# Editing a nanobody against an EthD domain protein

The target is an EthD domain-containing protein from Sphingobium, possibly one domain of a longer chain. Its site is a mostly helical surface next to a strand.

Target sequence: MFKLLVSMRRKPGMSLDEFIRYYEEKHAPLARRILPPIGVYRRNYIRADDPLLASVGDGRASAASVDFDVITEAVYPTRAHAEAGIQAFFDADIMQVIRADEDEFVEAGSVKMYVVEVHQSAIP

Starting nanobody: QLQLVESGGGLVQAGGSMRLSCAASRNIANLLGGWHRQAPGKQRELVAKIGEVVANYADSVKGRFTISRDNTKNTVYLQMNSLKVEDTAVYYCAAFEVNRYRMYWGQGTQVTVSS

Structure prediction before any mutation:
Amino acid sequence: MFKLLVSMRRKPGMSLDEFIRYYEEKHAPLARRILPPIGVYRRNYIRADDPLLASVGDGRASAASVDFDVITEAVYPTRAHAEAGIQAFFDADIMQVIRADEDEFVEAGSVKMYVVEVHQSAIP
Amino acid sequence: QLQLVESGGGLVQAGGSMRLSCAASRNIANLLGGWHRQAPGKQRELVAKIGEVVANYADSVKGRFTISRDNTKNTVYLQMNSLKVEDTAVYYCAAFEVNRYRMYWGQGTQVTVSS
Repeated sequence: MFKLLVSMRRKPGMSLDEFIRYYEEKHAPLARRILPPIGVYRRNYIRADDPLLASVGDGRASAASVDFDVITEAVYPTRAHAEAGIQAFFDADIMQVIRADEDEFVEAGSVKMYVVEVHQSAIP
Repeated sequence: QLQLVESGGGLVQAGGSMRLSCAASRNIANLLGGWHRQAPGKQRELVAKIGEVVANYADSVKGRFTISRDNTKNTVYLQMNSLKVEDTAVYYCAAFEVNRYRMYWGQGTQVTVSS
């Protein structure tokens, strides 16, 4: 199993709700349609405004230092499947379509990709 | 940030062989490599791409071209055998930097296959 994470910040002037709507209704379906198959495809939106994360006025740092609005998980059966998925961007037509759609809702230059080593505790 | 410089192009007779090199300005271990080409008046087309474990080729070059990489020399190669006049094009090295989600291109090298 091979997992990629992708972080993105929303386009300046876009609300988080608008960003979520676009990603879920437009971009995620587009990616599913034109990219090689992704196994688990999960978007984790950062709710920095959640009351559990509210500052209590004690001077402690908040989640405000986080420079992304979403962490997307893309999980593949093997490294070879993940490489094939990423290598799709060498197709100029695919890259143009994906990049053009990102320009509608993602801040330019904010996309970062991570390869992660996953460790999981057993569920009691 | 990343510069790619192609070399090895030139004139070759049909049926001949040629090896292209793409030298990167820094370590390429975190890059996925590729080659594209553009014939006069045509759109740029993918020729070959390579990651750590997967290489893939356009149908028009399968069995004749081989992409490889040498991370110790920061170089990606394209071995072109059984060359045809139709292979005449400017060949561009490409690299995708996964951790920056960014594509880089070289300036190209001319390959001319004479009959």

Numbering runs sequentially along each chain, with no antibody scheme. All structures and outcomes are computed rather than measured, each effect reflecting how a model rates the predicted interface.

At the start, the binder's Leu32, His36, Lys49, Ala94, Phe96 and Met103 surround target Phe90. CDR2 lies along the target helix bearing Glu83 and Gln87, while CDR3 reaches target Phe89 and Met113. Each mutant is made from, and compared with, the incumbent: the best design so far.

## 1. K49W/I50H/Y101W

What follows from K49W/I50H in CDR2 with Y101W in CDR3?

Prediction: The mutant ranks far lower. Binder Lys49 loses the amine suited to its hydrogen bond with the target's Gln87 backbone. Binder Tyr101 lies against target Phe89 and Met113 and hydrogen-bonds to Glu102, a niche that may be too tight for tryptophan. No reliable pose emerges to distinguish these possibilities.

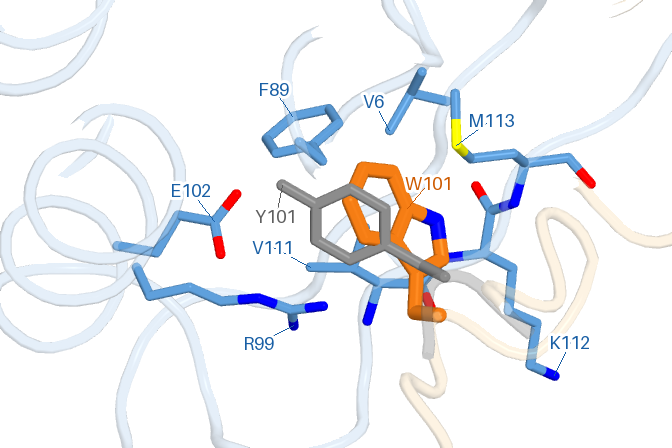
Y101W on the earlier pose, with the old side chain gray, the new one orange, and target residues including Phe89, Glu102 and Met113 blue. Here and below, any dashes link polar atoms that lie close in one sampled model; some don't hold up in repeat predictions, and the text doesn't count them.

## 2. R100V/Y101E/R102D

How does CDR3 respond to R100V/Y101E/R102D?

Prediction: Predicted affinity decreases, and the pose is uncertain. The two binder arginines only graze the target, whereas Tyr101 is well embedded. Glutamate there removes a ring and could repel target Glu102, though the loop's overall charge reversal may also matter.

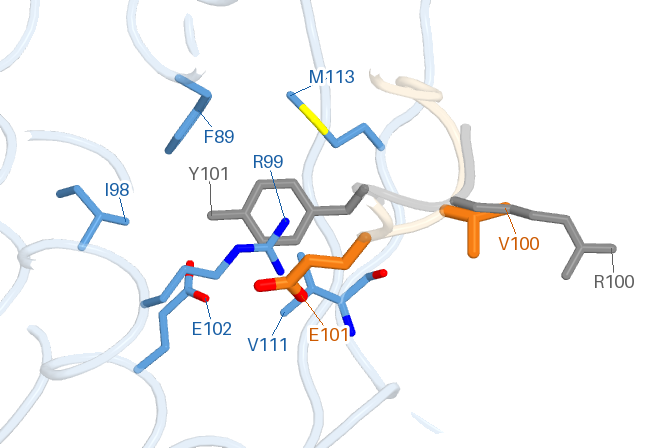
Y101E and R100V on the earlier pose, near target Phe89, Glu102 and Val111.

## 3. E52D

What does shortening a CDR2 acid with E52D do?

Prediction: The rank is essentially unchanged, so the edit is not kept. Binder Asp52 retains the backbone hydrogen bond to target Glu83 and adds packing and a salt bridge with target Arg79. It also sits near Glu83's negative charge, which may cancel the gain.

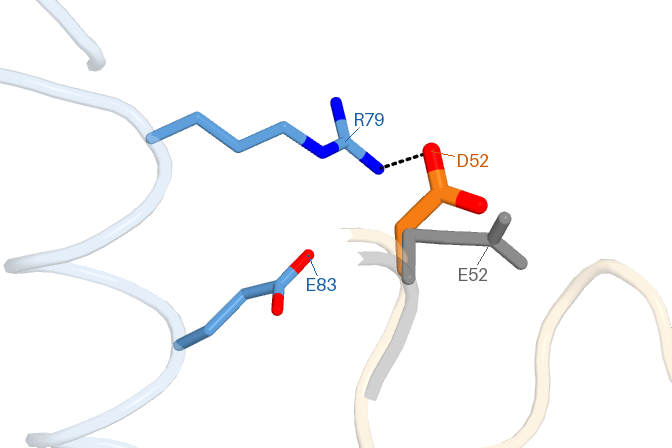
E52D beside target Arg79 and Glu83.

## 4. G51D

What happens when G51D gives a CDR2 glycine a side chain?

Prediction: A much weaker binder is expected. Binder Gly51 just brushes target Glu83 and Gln87. The mutant cannot be placed with confidence, but aspartate may crowd the helix, repel Glu83 or disfavor a backbone shape that glycine allows.

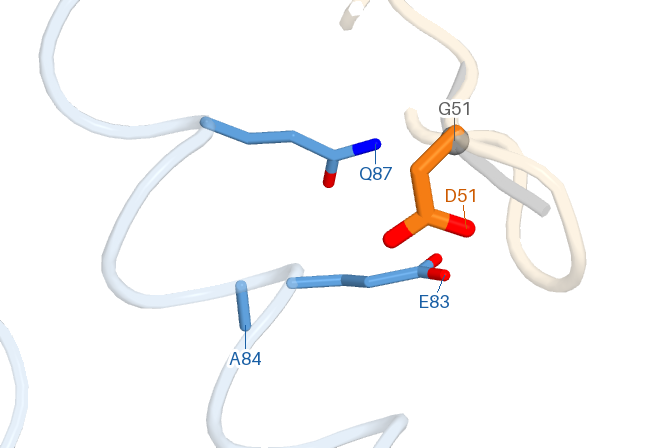
G51D on the earlier pose, with target Glu83, Ala84 and Gln87.

## 5. G33E

How does G33E in CDR1 compare?

Prediction: It ranks lower, with no dependable pose. Binder Gly33 sits at the edge of target Phe90, and a charged side chain plausibly fits poorly beside the hydrophobic cluster around that ring.

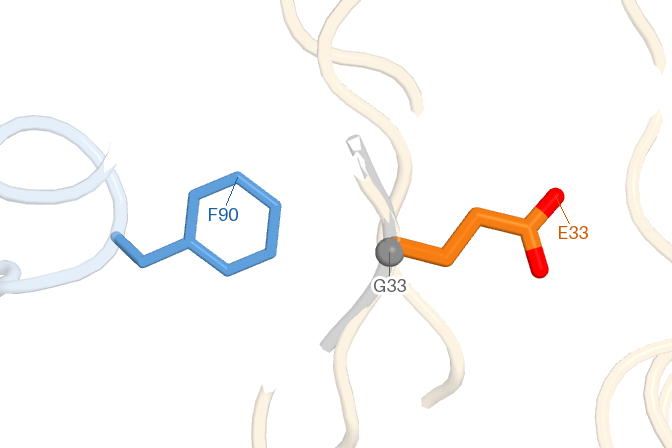
G33E near target Phe90.

## 6. L32F/N99L/Y101S

What results from L32F in CDR1 with N99L/Y101S in CDR3?

Prediction: Predicted affinity decreases sharply. In the incumbent, binder Leu32 rests on target Ile86 and Phe90, and Asn99 skims the target strand. Serine is too short to reproduce the packing of binder Tyr101, a plausible cause, although this mutant's unresolved pose cannot establish it.

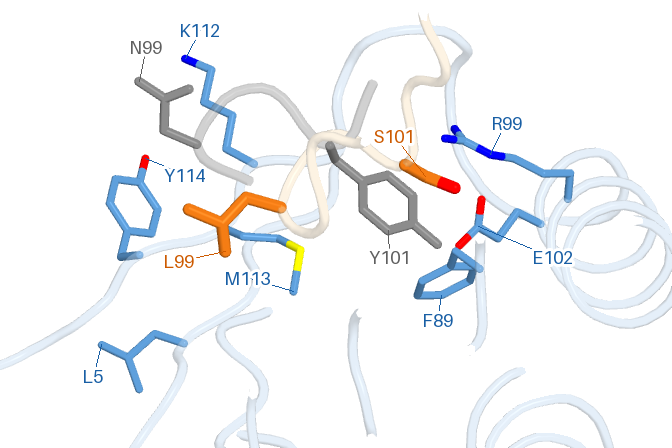
Y101S and N99L on the earlier pose, near target Phe89, Glu102, Met113 and Tyr114.

## 7. I50W/A95F/R102H

What do I50W in CDR2 and A95F/R102H in CDR3 do together?

Prediction: The design ranks far lower and has no clear placement. Binder Ile50, Ala95 and Arg102 make only glancing contact with target Gln87, Phe90 and Arg99, respectively. Lost contacts explain little; the new rings may instead disturb the nanobody's own packing.

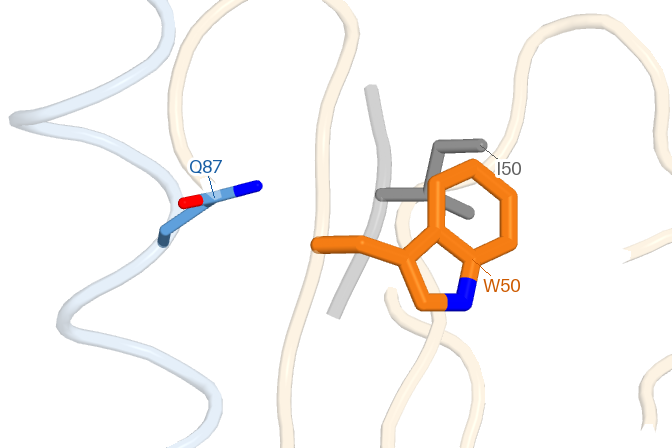
I50W near target Gln87.

## 8. N99L

What does N99L in CDR3 do alone?

Prediction: Predicted affinity increases, and this mutant becomes the incumbent. Where binder Asn99 hardly meets the target, Leu99 packs against target Tyr114 and forms a backbone-to-backbone hydrogen bond with Met113. This closer hold on the strand appears to outweigh the loss of packing between binder Val98 and target Met113.

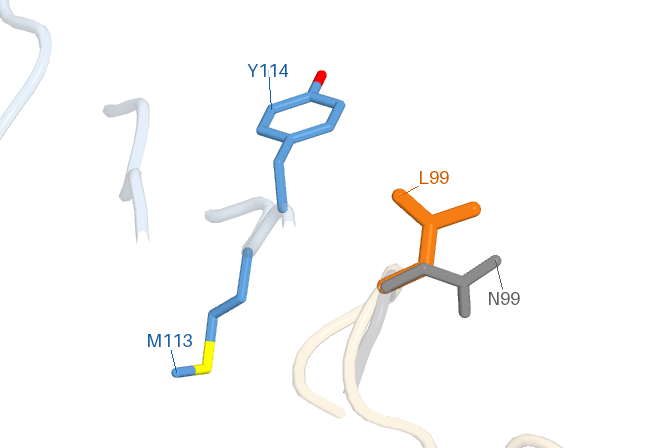
N99L with target Met113 and Tyr114.

## 9. L32D/V98Y/Y101T

How does L32D in CDR1 fare with V98Y/Y101T in CDR3?

Prediction: This is expected to be a far weaker binder. Binder Leu32 and Val98 both cover target Ile86, and Tyr101 covers target Phe89. Adding charge, adding bulk and removing a ring could each spoil this hydrophobic fit, but the new contacts are uncertain.

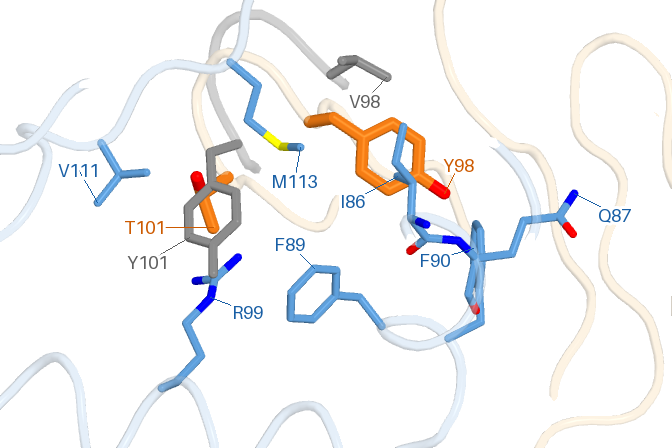
Y101T and V98Y on the earlier pose, near target Ile86, Phe89 and Met113.

## 10. L32M/G34P/L99V

What about L32M/G34P in CDR1 with L99V in CDR3?

Prediction: The mutant ranks much lower, without a settled pose. Binder positions 32 and 99 stay hydrophobic but change shape where the leucines meet target Phe90 and Tyr114. Binder Gly34 scarcely reaches Phe90, so proline may act by distorting the backbone. The effects cannot be separated.

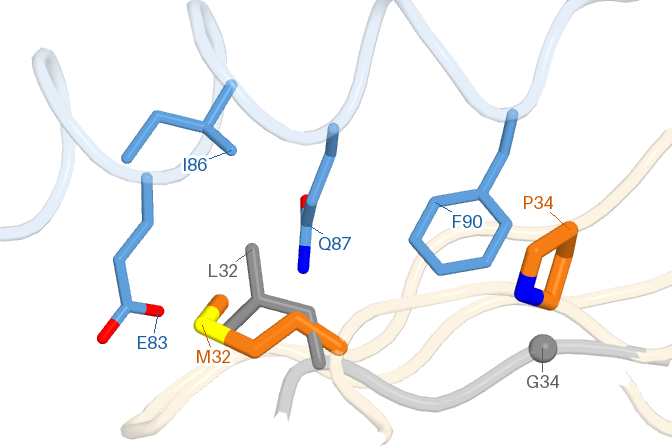
L32M and G34P on the earlier pose, with target Glu83, Ile86, Gln87 and Phe90.

## 11. L32F

What does L32F in CDR1 do alone?

Prediction: A stronger binder is expected, and L32F joins N99L in the incumbent. Binder Phe32 keeps leucine's contacts with target Ile86 and Phe90 and extends to Glu83 and Gln87, suggesting that the broad ring covers the helix more fully. Binder Asn56 also gains a hydrogen bond to Gln87.

This design differs from mutant 6 only at position 101, which ties that mutant's large predicted loss to Y101S.

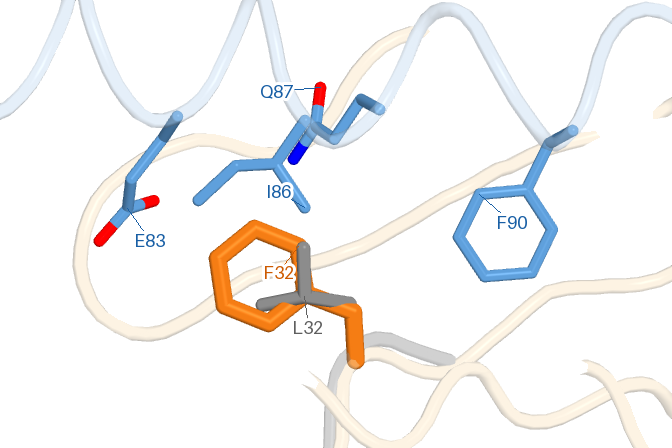
L32F with target Glu83, Ile86, Gln87 and Phe90.

## 12. I50T/V53I/Y101P

Where does I50T/V53I in CDR2 rank when paired with Y101P in CDR3?

Prediction: It ranks far lower, and its placement is unclear. Binder Ile50 is peripheral, while Val53 lies against target Arg79 and Glu83. Proline lacks both the aromatic ring and the backbone NH of binder Tyr101 and may reshape CDR3, though the CDR2 edits could contribute.

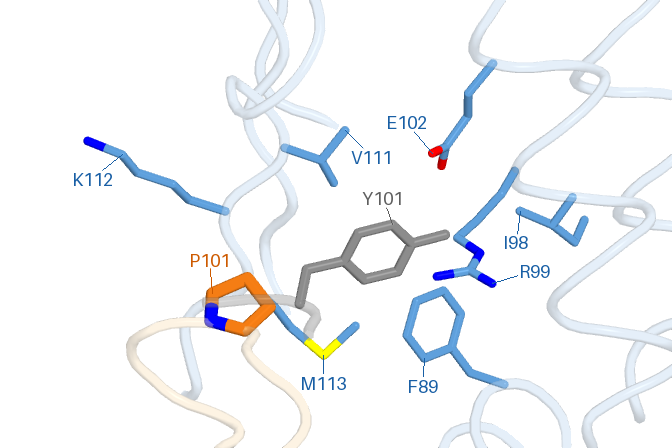
Y101P near target Phe89, Arg99, Glu102 and Met113.

## 13. R100L

What is the effect of removing a CDR3 charge with R100L?

Prediction: Predicted affinity holds about level, and the incumbent stays. Binder Arg100 only grazes target Val111, and leucine does no more than brush Val111 and Lys112. Neither side chain seems to contribute much.

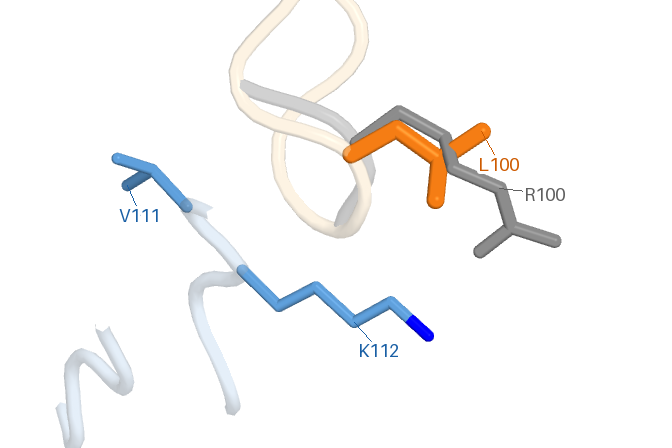
R100L beside target Val111 and Lys112.

## 14. I50T/E52H/Y101V

How do I50T/E52H in CDR2 and Y101V in CDR3 combine?

Prediction: Predicted affinity decreases greatly, leaving no trustworthy pose. Binder Glu52 bonds to target Glu83 through its backbone, which histidine could in principle also do. Valine cannot replace the hydrogen bond from binder Tyr101 to target Glu102, making Y101V the likeliest cause, though it is not isolated.

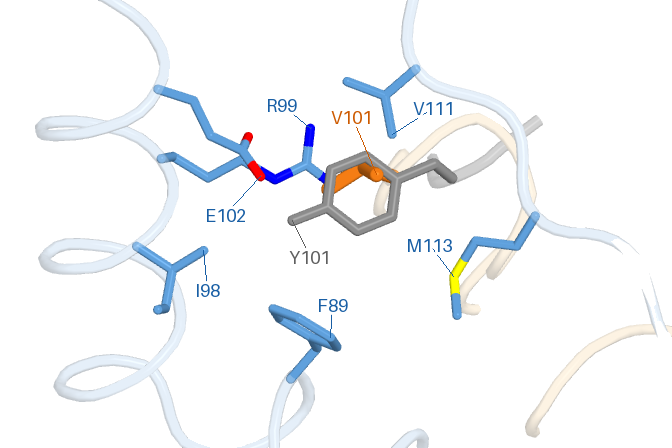
Y101V on the earlier pose, near target Phe89, Glu102 and Met113.

## 15. A29I/L99G/Y101S

What comes of A29I in CDR1 with L99G/Y101S in CDR3?

Prediction: The mutant is expected to be a much weaker binder. Binder Ala29 has no consistent target contact, and L99G removes the side chain that meets target Tyr114. The pose is unresolved, but judging from mutants 6 and 11, losing the Tyr101 ring could explain the drop by itself.

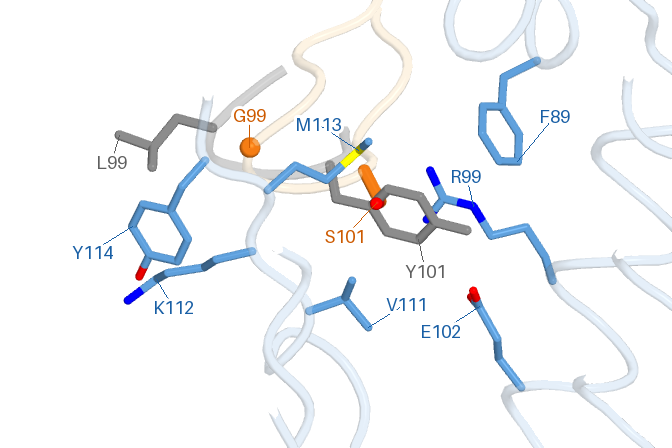
Y101S and L99G on the earlier pose, near target Phe89, Glu102, Met113 and Tyr114.

## 16. F32K/K49S/A94D

What happens with F32K/K49S/A94D, one edit in each CDR?

Prediction: It ranks far lower, with no convincing pose. All three original binder residues touch target Phe90. Introducing two charges there while shortening Lys49 probably dismantles the nonpolar lining around that ring.

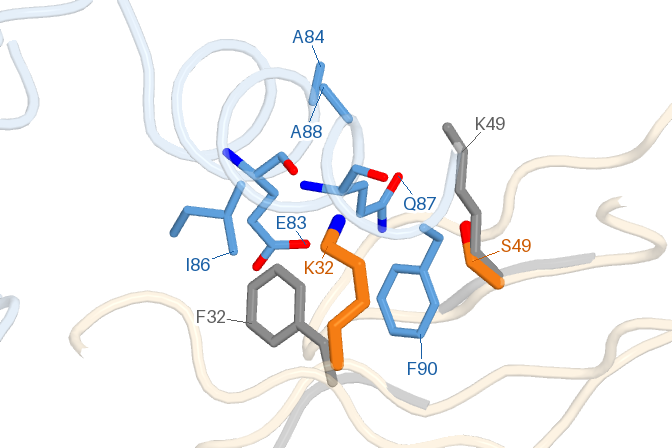
F32K and K49S on the earlier pose, near target Ile86, Gln87 and Phe90.

## 17. E52D/N56D/L99G

How does E52D/N56D in CDR2 fare with L99G in CDR3?

Prediction: The mutant ranks higher, and all three edits enter the incumbent. Binder Asp52 gains a salt bridge to target Arg79 and keeps its backbone bond to Glu83, close to that residue's like charge. Binder Gly99 gives up packing on target Tyr114 but retains the backbone bond with Met113. Hydrogen bonds from binder positions 49 and 56 to target Gln87 disappear.

These contacts do not readily explain the gain. E52D alone makes little difference in mutant 3, and no single edit can take the credit.

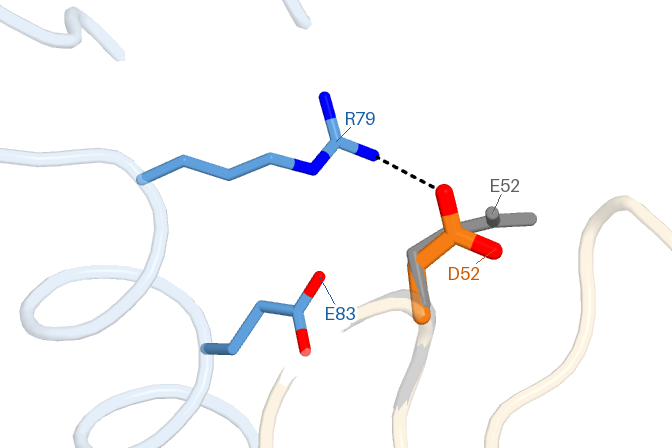
E52D with target Arg79 and Glu83.

## 18. G34L/K49S/Y101V

What does G34L/K49S/Y101V, spanning the three CDRs, do?

Prediction: Predicted affinity decreases steeply, and the incumbent stands. Leucine may crowd the spot where binder Gly34 skirts target Phe90. The other edits shorten side chains that meet target Gln87 and Phe90 (binder Lys49) and target Phe89 and Glu102 (binder Tyr101). With the pose in doubt, any of them may contribute.

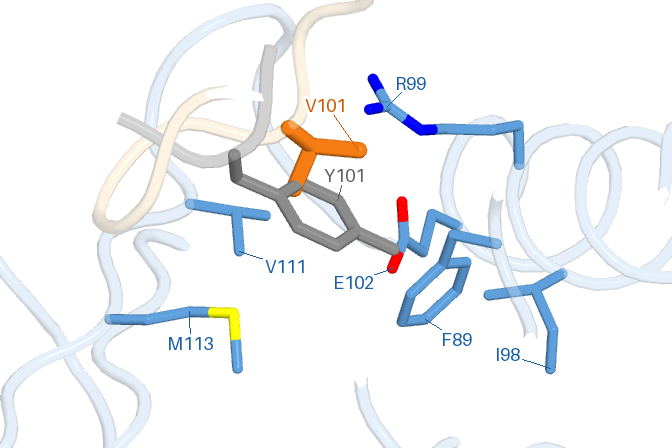
Y101V on the earlier pose, near target Phe89, Arg99 and Glu102.

## What this target wants from a binder

The best design is mutant 17, carrying L32F/E52D/N56D/N99G relative to the start. It ranks far higher than the starting nanobody, and its interface is predicted with moderate confidence.

Final nanobody: QLQLVESGGGLVQAGGSMRLSCAASRNIANLFGGWHRQAPGKQRELVAKIGDVVADYADSVKGRFTISRDNTKNTVYLQMNSLKVEDTAVYYCAAFEVGRYRMYWGQGTQVTVSS

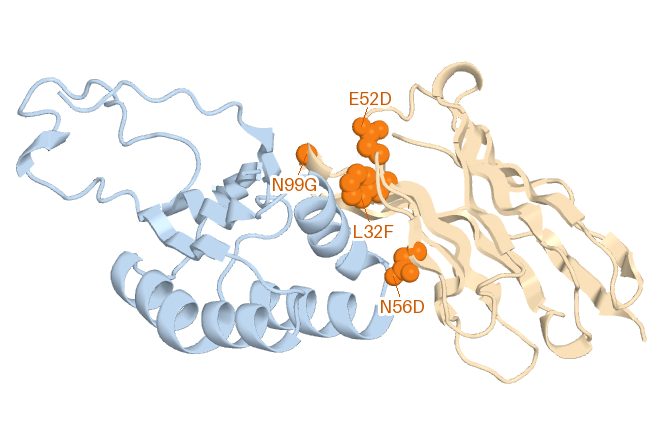
The final complex, with the target pale blue, the binder pale orange and side chains that differ from the start as orange spheres.

The predictions favor two aromatic anchors on the binder. Tyr101 packs among target Phe89, Arg99, Val111 and Met113 and hydrogen-bonds to Glu102. Every mutant replacing it ranks lower, although only serine is isolated. At position 32, phenylalanine is favored over leucine and spans the target helix from Glu83 to Phe90. Binder His36, Leu46, Lys49, Ala94, Phe96 and Met103 complete a largely hydrophobic enclosure of Phe90.

Backbone hydrogen bonds hold the modelled edges: binder residues 52 to 54 engage target Glu83 and Gln87, and binder residue 99 pairs with target Met113, whether it is leucine or glycine. Binder Asp52 offers a salt bridge to target Arg79, but comes with a predicted gain only alongside Asp56 and Gly99.

The predictions argue against acids at binder Gly33 and Gly51. Less directly, since the evidence comes from combined edits, they also disfavor new charges around target Phe90, replacing binder Lys49, and adding bulk at binder positions 34, 50 and 95. A residue that hardly touches the target is not necessarily free to change.